# Reading a nanobody interface with a DUF1330 protein

The binder covers a patch of the target where a helix, a short loop and several strands meet, a surface mixing prolines and other nonpolar side chains with a few charges. The target is a DUF1330 domain-containing protein from Roseobacteraceae, and the binder is a nanobody. All structures and binding effects here are computed, not measured, and may be mistaken.

Target sequence: MSVYVIACLTPDPEQMDAYQTYMATALPLLEKVGGKLSQHFPVGDVVVGEKPTEAIMVVEYPDIAAVHALFDSDEYQQLIPVRDRAFSTYSVSIVS

Starting nanobody: EVQLVESGGGLVQAGGSLRLSCVASGITLSADLMAWYRQPPGNERDWVATIIGEKIRYADSVKGRFTVSRDNAKNTLYLQMNSLEPEDTATYYCWDFWENIWGQGTLVTVSS

The two are predicted to dock like this:
């Protein structure tokens, strides 16, 4: 019944304060809905094509409803300005 | 428990060099995003450098003088500081992105 979510993100290395703010607030919200950070990877050298992102997070949620409960919440929505400063690209997808 | 411990700070004359170390426990540095920050006396913490995978980015104020390196066997991040200037005086911190933790800091004083 668990679902996995992949976050593809490109941190702005000059905006580490925004990173810290985003992560310090977002991780407790993620945990509140039962989410767990499963793995995280820096993306290394390109083998073929263009680099898709700089970093990948894999998060496990108990179900799809938990994913929407986090990202649709007022608390998360208030983070979007700081998120947009911290990352030049940011996407979240349910993988199946 | 995840911990970061900085060391290598001290008093140095302008133009001198120091190497700072950040030893990690409870995490594997090679799979992580890390940064060096510094806090000058009476000022806010300033970004110094970031390492993401094999890529390293530096603040303009330290570019060409400071070099970040990593020793994965020792789980240690280094900051080599050359051509130090009095404005480099600060407490230097390492920071881990994924765990959102800081070390205790190590003081660098550059005298004129």
């Amino acid at each position: 019944m668990s679902v996995y979510v992949i976050a593809c993100l490109t941190p702005d290395p000059e905006q580490m304060d925004a990173y810290q703010t985003y992560m310090a607030t977002a991780l407790p919200l993620l945990e509140k809905v039962g989410g767990k950070l499963s793995q995280h990877f820096p993306v290394g050298d390109v083998v073929v094509g263009e680099k898709p992102t700089e970093a990948i997070m894999v998060v496990e949620y108990p179900d799809i409803a938990a994913v929407h409960a986090l990202f649709d919440s007022d608390e998360y929505q208030q983070l979007i300005p700081v998120r947009d400063r911290a990352f030049s690209t940011y996407s979240v997808s349910i993988v199946s | 428990e995840v911990q970061l411990v900085e060391s290598g700070g001290g008093l140095v004359q302008a133009g001198g060099s120091l190497r700072l170390s950040c030893v990690a426990s409870g995490i594997t540095l090679s799979a992580d995003l890390m940064a060096w920050y510094r806090q000058p006396p009476g000022n806010e913490r300033d970004w110094v450098a970031t390492i993401i995978g094999e890529k390293i980015r530096y603040a303009d104020s330290v570019k060409g003088r400071f070099t970040v390196s990593r020793d994965n066997a020792k789980n240690t991040l280094y900051l080599q500081m050359n051509s130090l200037e009095p404005e480099d005086t600060a407490t230097y911190y390492c920071w881990d992105f994924w765990e959102n933790i800081w070390g205790q800091g190590t003081l660098v004083t550059v005298s004129s």

Numbering runs sequentially along each chain, without an antibody scheme. Each round mutates the working design, the best so far, and is compared with it.

## CDR contacts along the helix and strands

Round 1. Binder F97, in CDR3, rests against Y19 on the target's helix. Does F97R weaken the interaction?

Prediction: Yes, it weakens it. No reliable pose emerges. A charged side chain is probably a poor substitute at this nonpolar contact, and F97 stays.

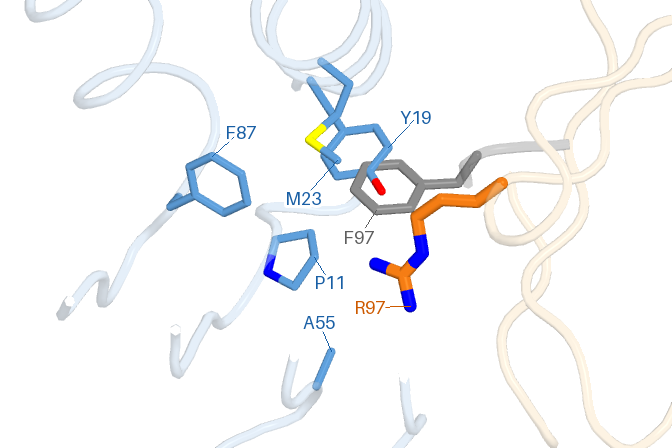
F97R near target P11, Y19 and M23, with the old side chain gray, the new one orange and target residues blue. Here and below, any dashes link polar atoms that lie close in one sampled model; a bond that most other predictions lack is treated as absent in the text.

Round 2. Binder A31, in CDR1, only grazes target P42. Is A31T expected to enhance or reduce affinity?

Prediction: Neither. The variant fares about the same, although its placement is uncertain, so the contacts offer no explanation. A31 stays.

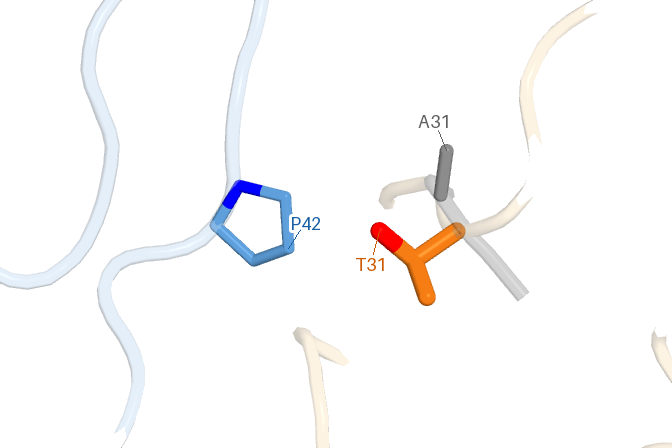
A31T beside target P42.

Round 3. Binder L33, in CDR1, leans on target P11, while CDR2's K55 forms a salt bridge with target E54 near the like-charged K51. With L33D and K55G together, is binding increased, decreased or unchanged?

Prediction: Decreased, with no dependable pose. Placing a charge against proline and removing a salt bridge could each hurt. Neither mutation is kept.

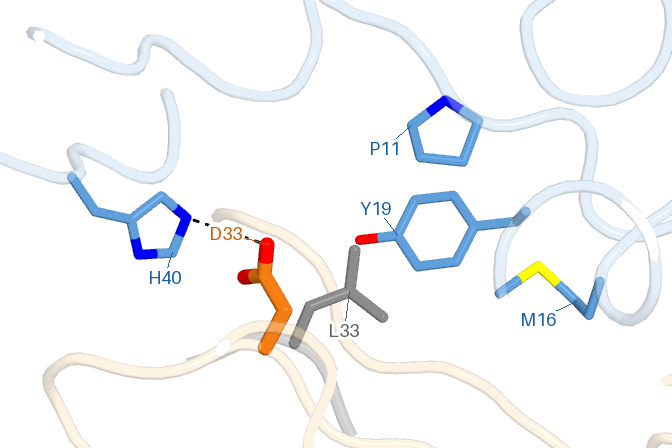
L33D with target P11, M16, Y19 and H40.

Round 4. Back to binder F97 and its contact with target Y19: does F97I weaken the interaction?

Prediction: No, it tightens greatly. I97 touches both M16 and Y19, and the pose shifts. Binder L33 gains target P42, I52 gains P13 and R57 gains E14, while W47 loses P13 and E14. A compact, branched hydrophobe seems to let the whole nanobody settle better. F97I joins the working design.

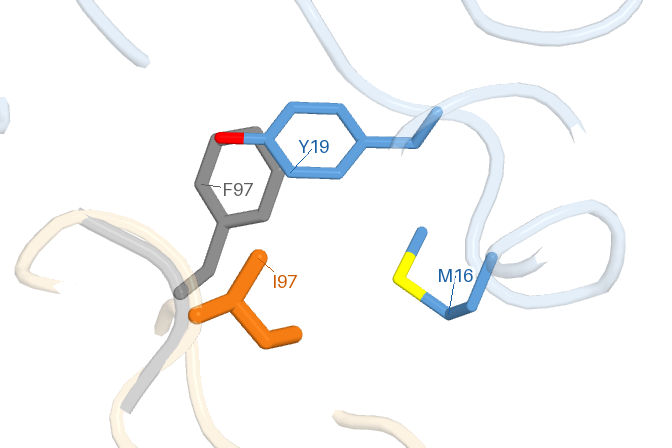
F97I against target M16 and Y19, with the old binder laid onto the new pose.

## CDR2 and CDR3 on the nonpolar surface

Round 5. Binder I52, in CDR2, contacts target P11, P13 and E54, and CDR3's W95 lies against M16 and Q20. Should I52K with W95V enhance or reduce affinity?

Prediction: Reduce it sharply. The model finds no convincing pose. Lysine brings charge to the prolines and valine removes a broad ring, but their effects cannot be separated. Both are dropped.

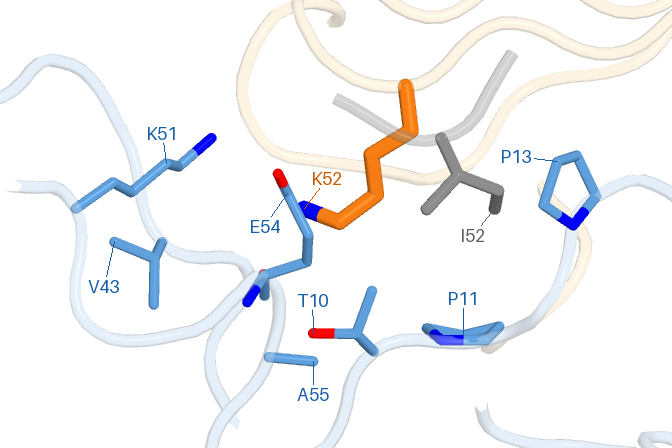
I52K near target P11, P13 and E54, with the variant laid onto the earlier pose.

Round 6. Binder W98, in CDR3, spans target L9, H40, F41, P42, A55 and M57. Does W98L leave binding increased, decreased or unchanged?

Prediction: Increased. Leucine keeps all those partners except L9, and binder E99 now meets target H40. The smaller side chain may fit the strands more comfortably. W98L is carried forward.

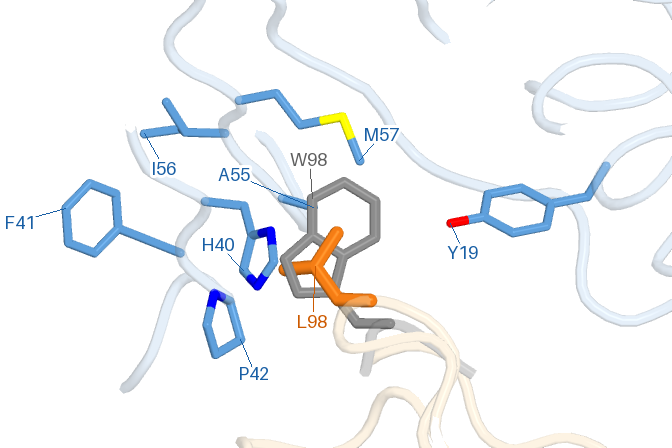
W98L among target H40, F41, P42, A55 and M57.

Round 7. Binder G53, in CDR2, just brushes target K51 and E54. Does G53Y weaken the interaction?

Prediction: Yes, severely. The nanobody adopts a different pose, with Y53 against P11, H40, P42 and A55 and hydrogen-bonded to H40. The earlier arrangement probably has no room for a ring, and the new contacts do not compensate. G53 stays.

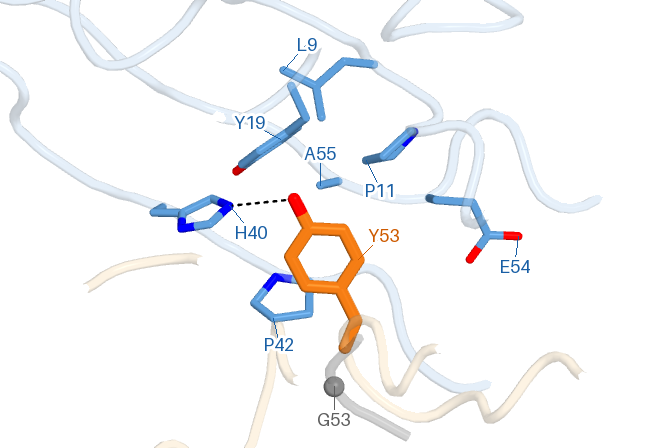
G53Y with target P11, H40, P42 and A55, with the old binder laid onto the new pose.

Round 8. Binder W95 now covers M16, Y19 and Q20 on the target's helix. Is W95F expected to enhance or reduce affinity?

Prediction: Reduce it greatly. Phenylalanine holds M16 and Q20 but loses Y19, even as binder Y37 and W102 pick up contacts with Q20. Tryptophan's larger ring appears necessary to span the helix, so it stays.

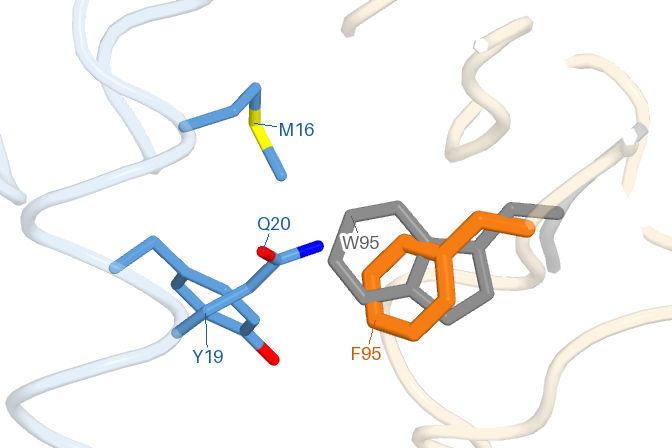
W95F against target M16, Y19 and Q20.

## The proline loop and its surroundings

Round 9. Binder R57, in CDR2, lies along target P13 and E14 and forms a salt bridge with E14. Is binding increased, decreased or unchanged by R57M?

Prediction: Much decreased, with no trustworthy pose. Methionine is long but uncharged, which points to the lost salt bridge. R57 stays.

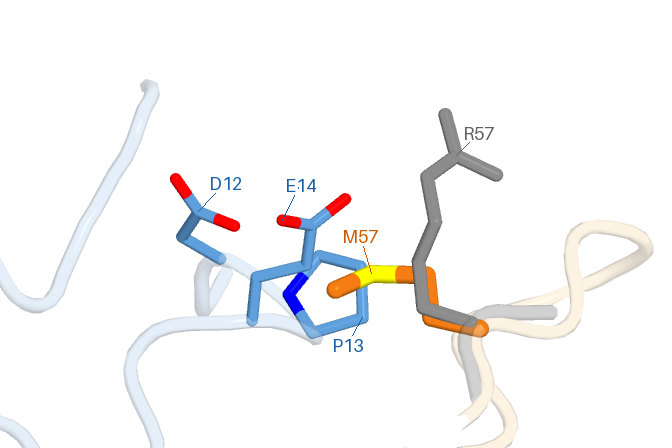
R57M near target D12, P13 and E14, with the variant laid onto the earlier pose.

Round 10. Binder I52 touches target P11, P13 and E54, while L98 touches H40, F41, P42, A55 and M57. Do I52Y and L98I together weaken the interaction?

Prediction: Yes, by a wide margin, and the binder cannot be placed reliably. A ring may crowd the prolines, or isoleucine's earlier branch may fit the strands poorly. Neither is tested alone, and neither is kept.

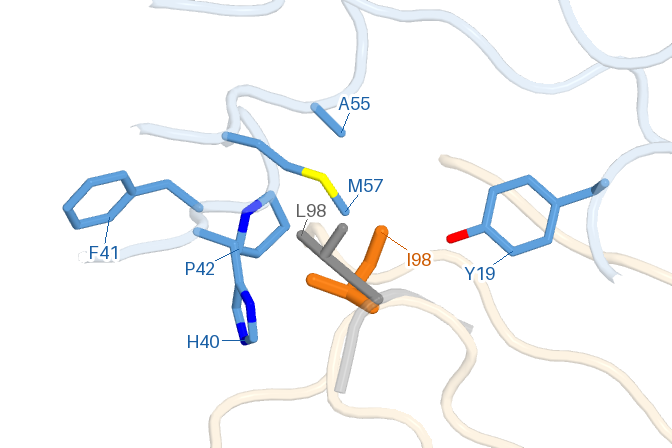
L98I among target H40, F41, P42, A55 and M57, with the variant laid onto the earlier pose.

Round 11. Binder R57 still contacts target P13 and pairs with E14. Should R57V enhance or reduce affinity?

Prediction: Reduce it heavily. The pose changes, leaving V57 by target A24 and P28. With two uncharged replacements faring badly, the salt bridge looks like an anchor, and R57 remains.

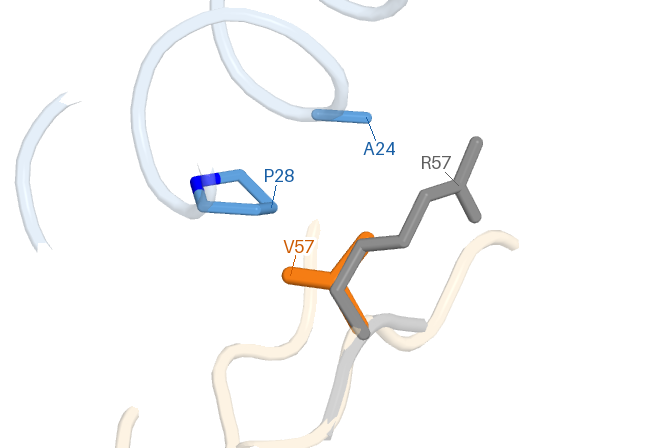
R57V with target A24 and P28, with the old binder laid onto the new pose.

Round 12. Binder T50, in CDR2, hydrogen-bonds to the backbone of target P13 and touches P13 and M16. Does T50A leave binding increased, decreased or unchanged?

Prediction: Greatly decreased. Alanine still meets P13, but the hydrogen bond and the M16 contact vanish. The missing hydroxyl is a likely cause, and the mutation is dropped.

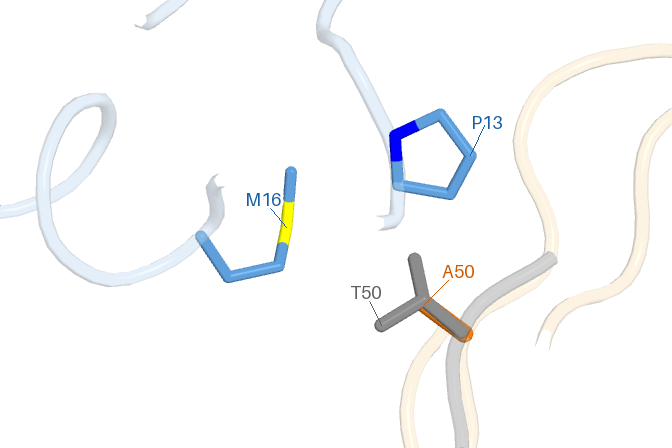
T50A beside target P13 and M16.

Round 13. Binder D32, in CDR1, has no steady target contact, while T50 bonds to P13's backbone and touches M16. Do D32A and T50S together weaken the interaction?

Prediction: No, it tightens. S50 keeps the hydrogen bond and the P13 contact without M16, and A32 skims target P42. Binder Y37 gains a hydrogen bond to target Q20, while S30 loses P42. Preserving the hydroxyl probably matters, but the gain cannot be credited to either mutation alone. Both enter the working design.

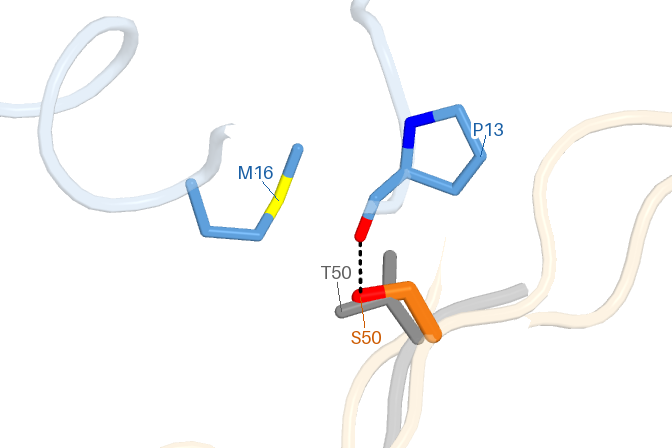
T50S beside target P13 and M16.

Round 14. Binder S50 now supplies that hydrogen bond to target P13. Is S50G expected to enhance or reduce affinity?

Prediction: Reduce it. Glycine hardly reaches P13, and binder Y37 loses its bond to Q20. Binder W47 and K55 gain contact with P13, apparently without making up for the hydroxyl. S50 stays.

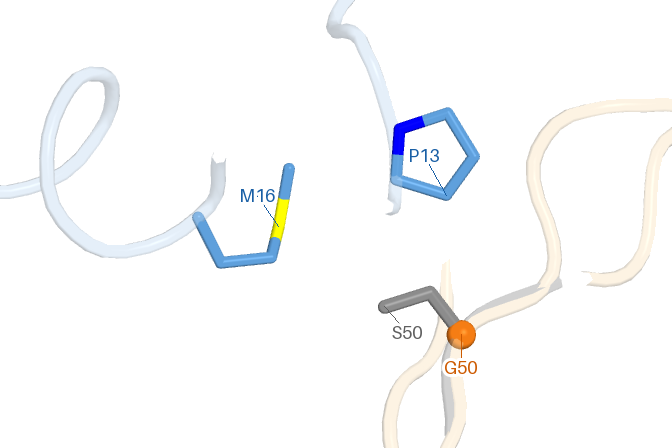
S50G beside target P13 and M16.

## The strands and their polar edges

Round 15. Binder G53 sits lightly against target K51 and E54, and CDR3's E99 touches and hydrogen-bonds to H40. With G53S and E99K, is binding increased, decreased or unchanged?

Prediction: Decreased. S53 hydrogen-bonds to E54 and K99 to the backbone of H40, but binder W95 loses target M16. The new polar contacts may come at the expense of helix packing, though which mutation is responsible is unclear. Both are dropped.

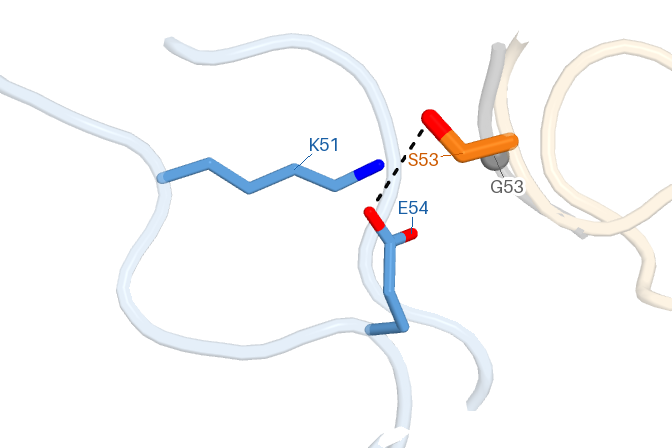
G53S near target K51 and E54.

Round 16. Binder L98 nestles against target H40, F41, P42 and A55. Does L98Y weaken the interaction?

Prediction: Yes, drastically, and no credible pose remains. Size alone is an unlikely explanation, since the larger tryptophan is accommodated earlier. Tyrosine's shape or hydroxyl may suit this largely nonpolar spot badly. L98 stays.

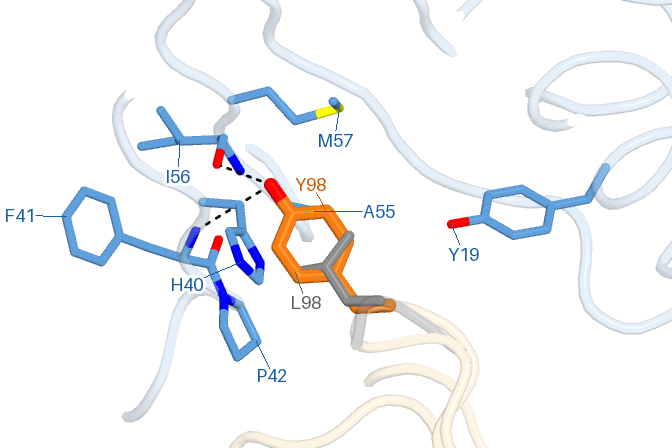
L98Y among target H40, F41, P42, A55 and M57.

## What this target wants

The best design is the one from round 13, carrying D32A, T50S, F97I and W98L. It is predicted to bind far better than the start, with a confidently modelled interface.

Final nanobody: EVQLVESGGGLVQAGGSLRLSCVASGITLSAALMAWYRQPPGNERDWVASIIGEKIRYADSVKGRFTVSRDNAKNTLYLQMNSLEPEDTATYYCWDILENIWGQGTLVTVSS

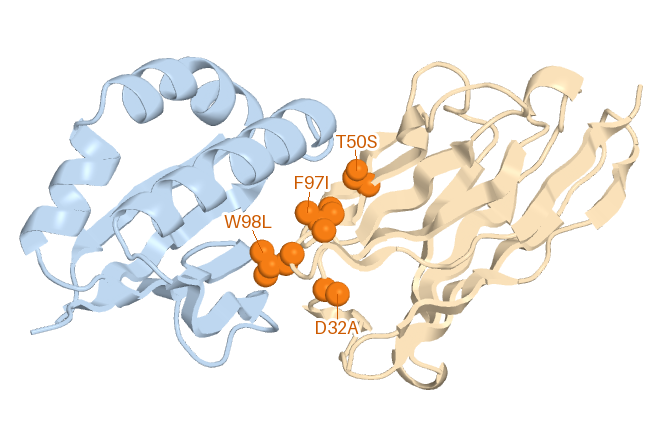
The final complex, with the target pale blue, the binder pale orange and side chains that differ from the start as orange spheres.

On the target's helix (M16, Y19 and Q20), the predictions favor a broad tryptophan at binder position 95 beside a compact isoleucine at 97. On the strands around H40, P42 and A55, they favor leucine at 98. At the loop, they favor a small hydroxyl side chain at 50 for the P13 backbone and arginine at 57 for E14. Binder L33 and I52 provide nonpolar cover for the prolines, and E99 bonds to H40, though these are only tested in paired mutations.

The predictions argue against charge at 97, a smaller ring at 95, tyrosine at 53 or 98, and losing either the hydroxyl at 50 or the positive charge at 57.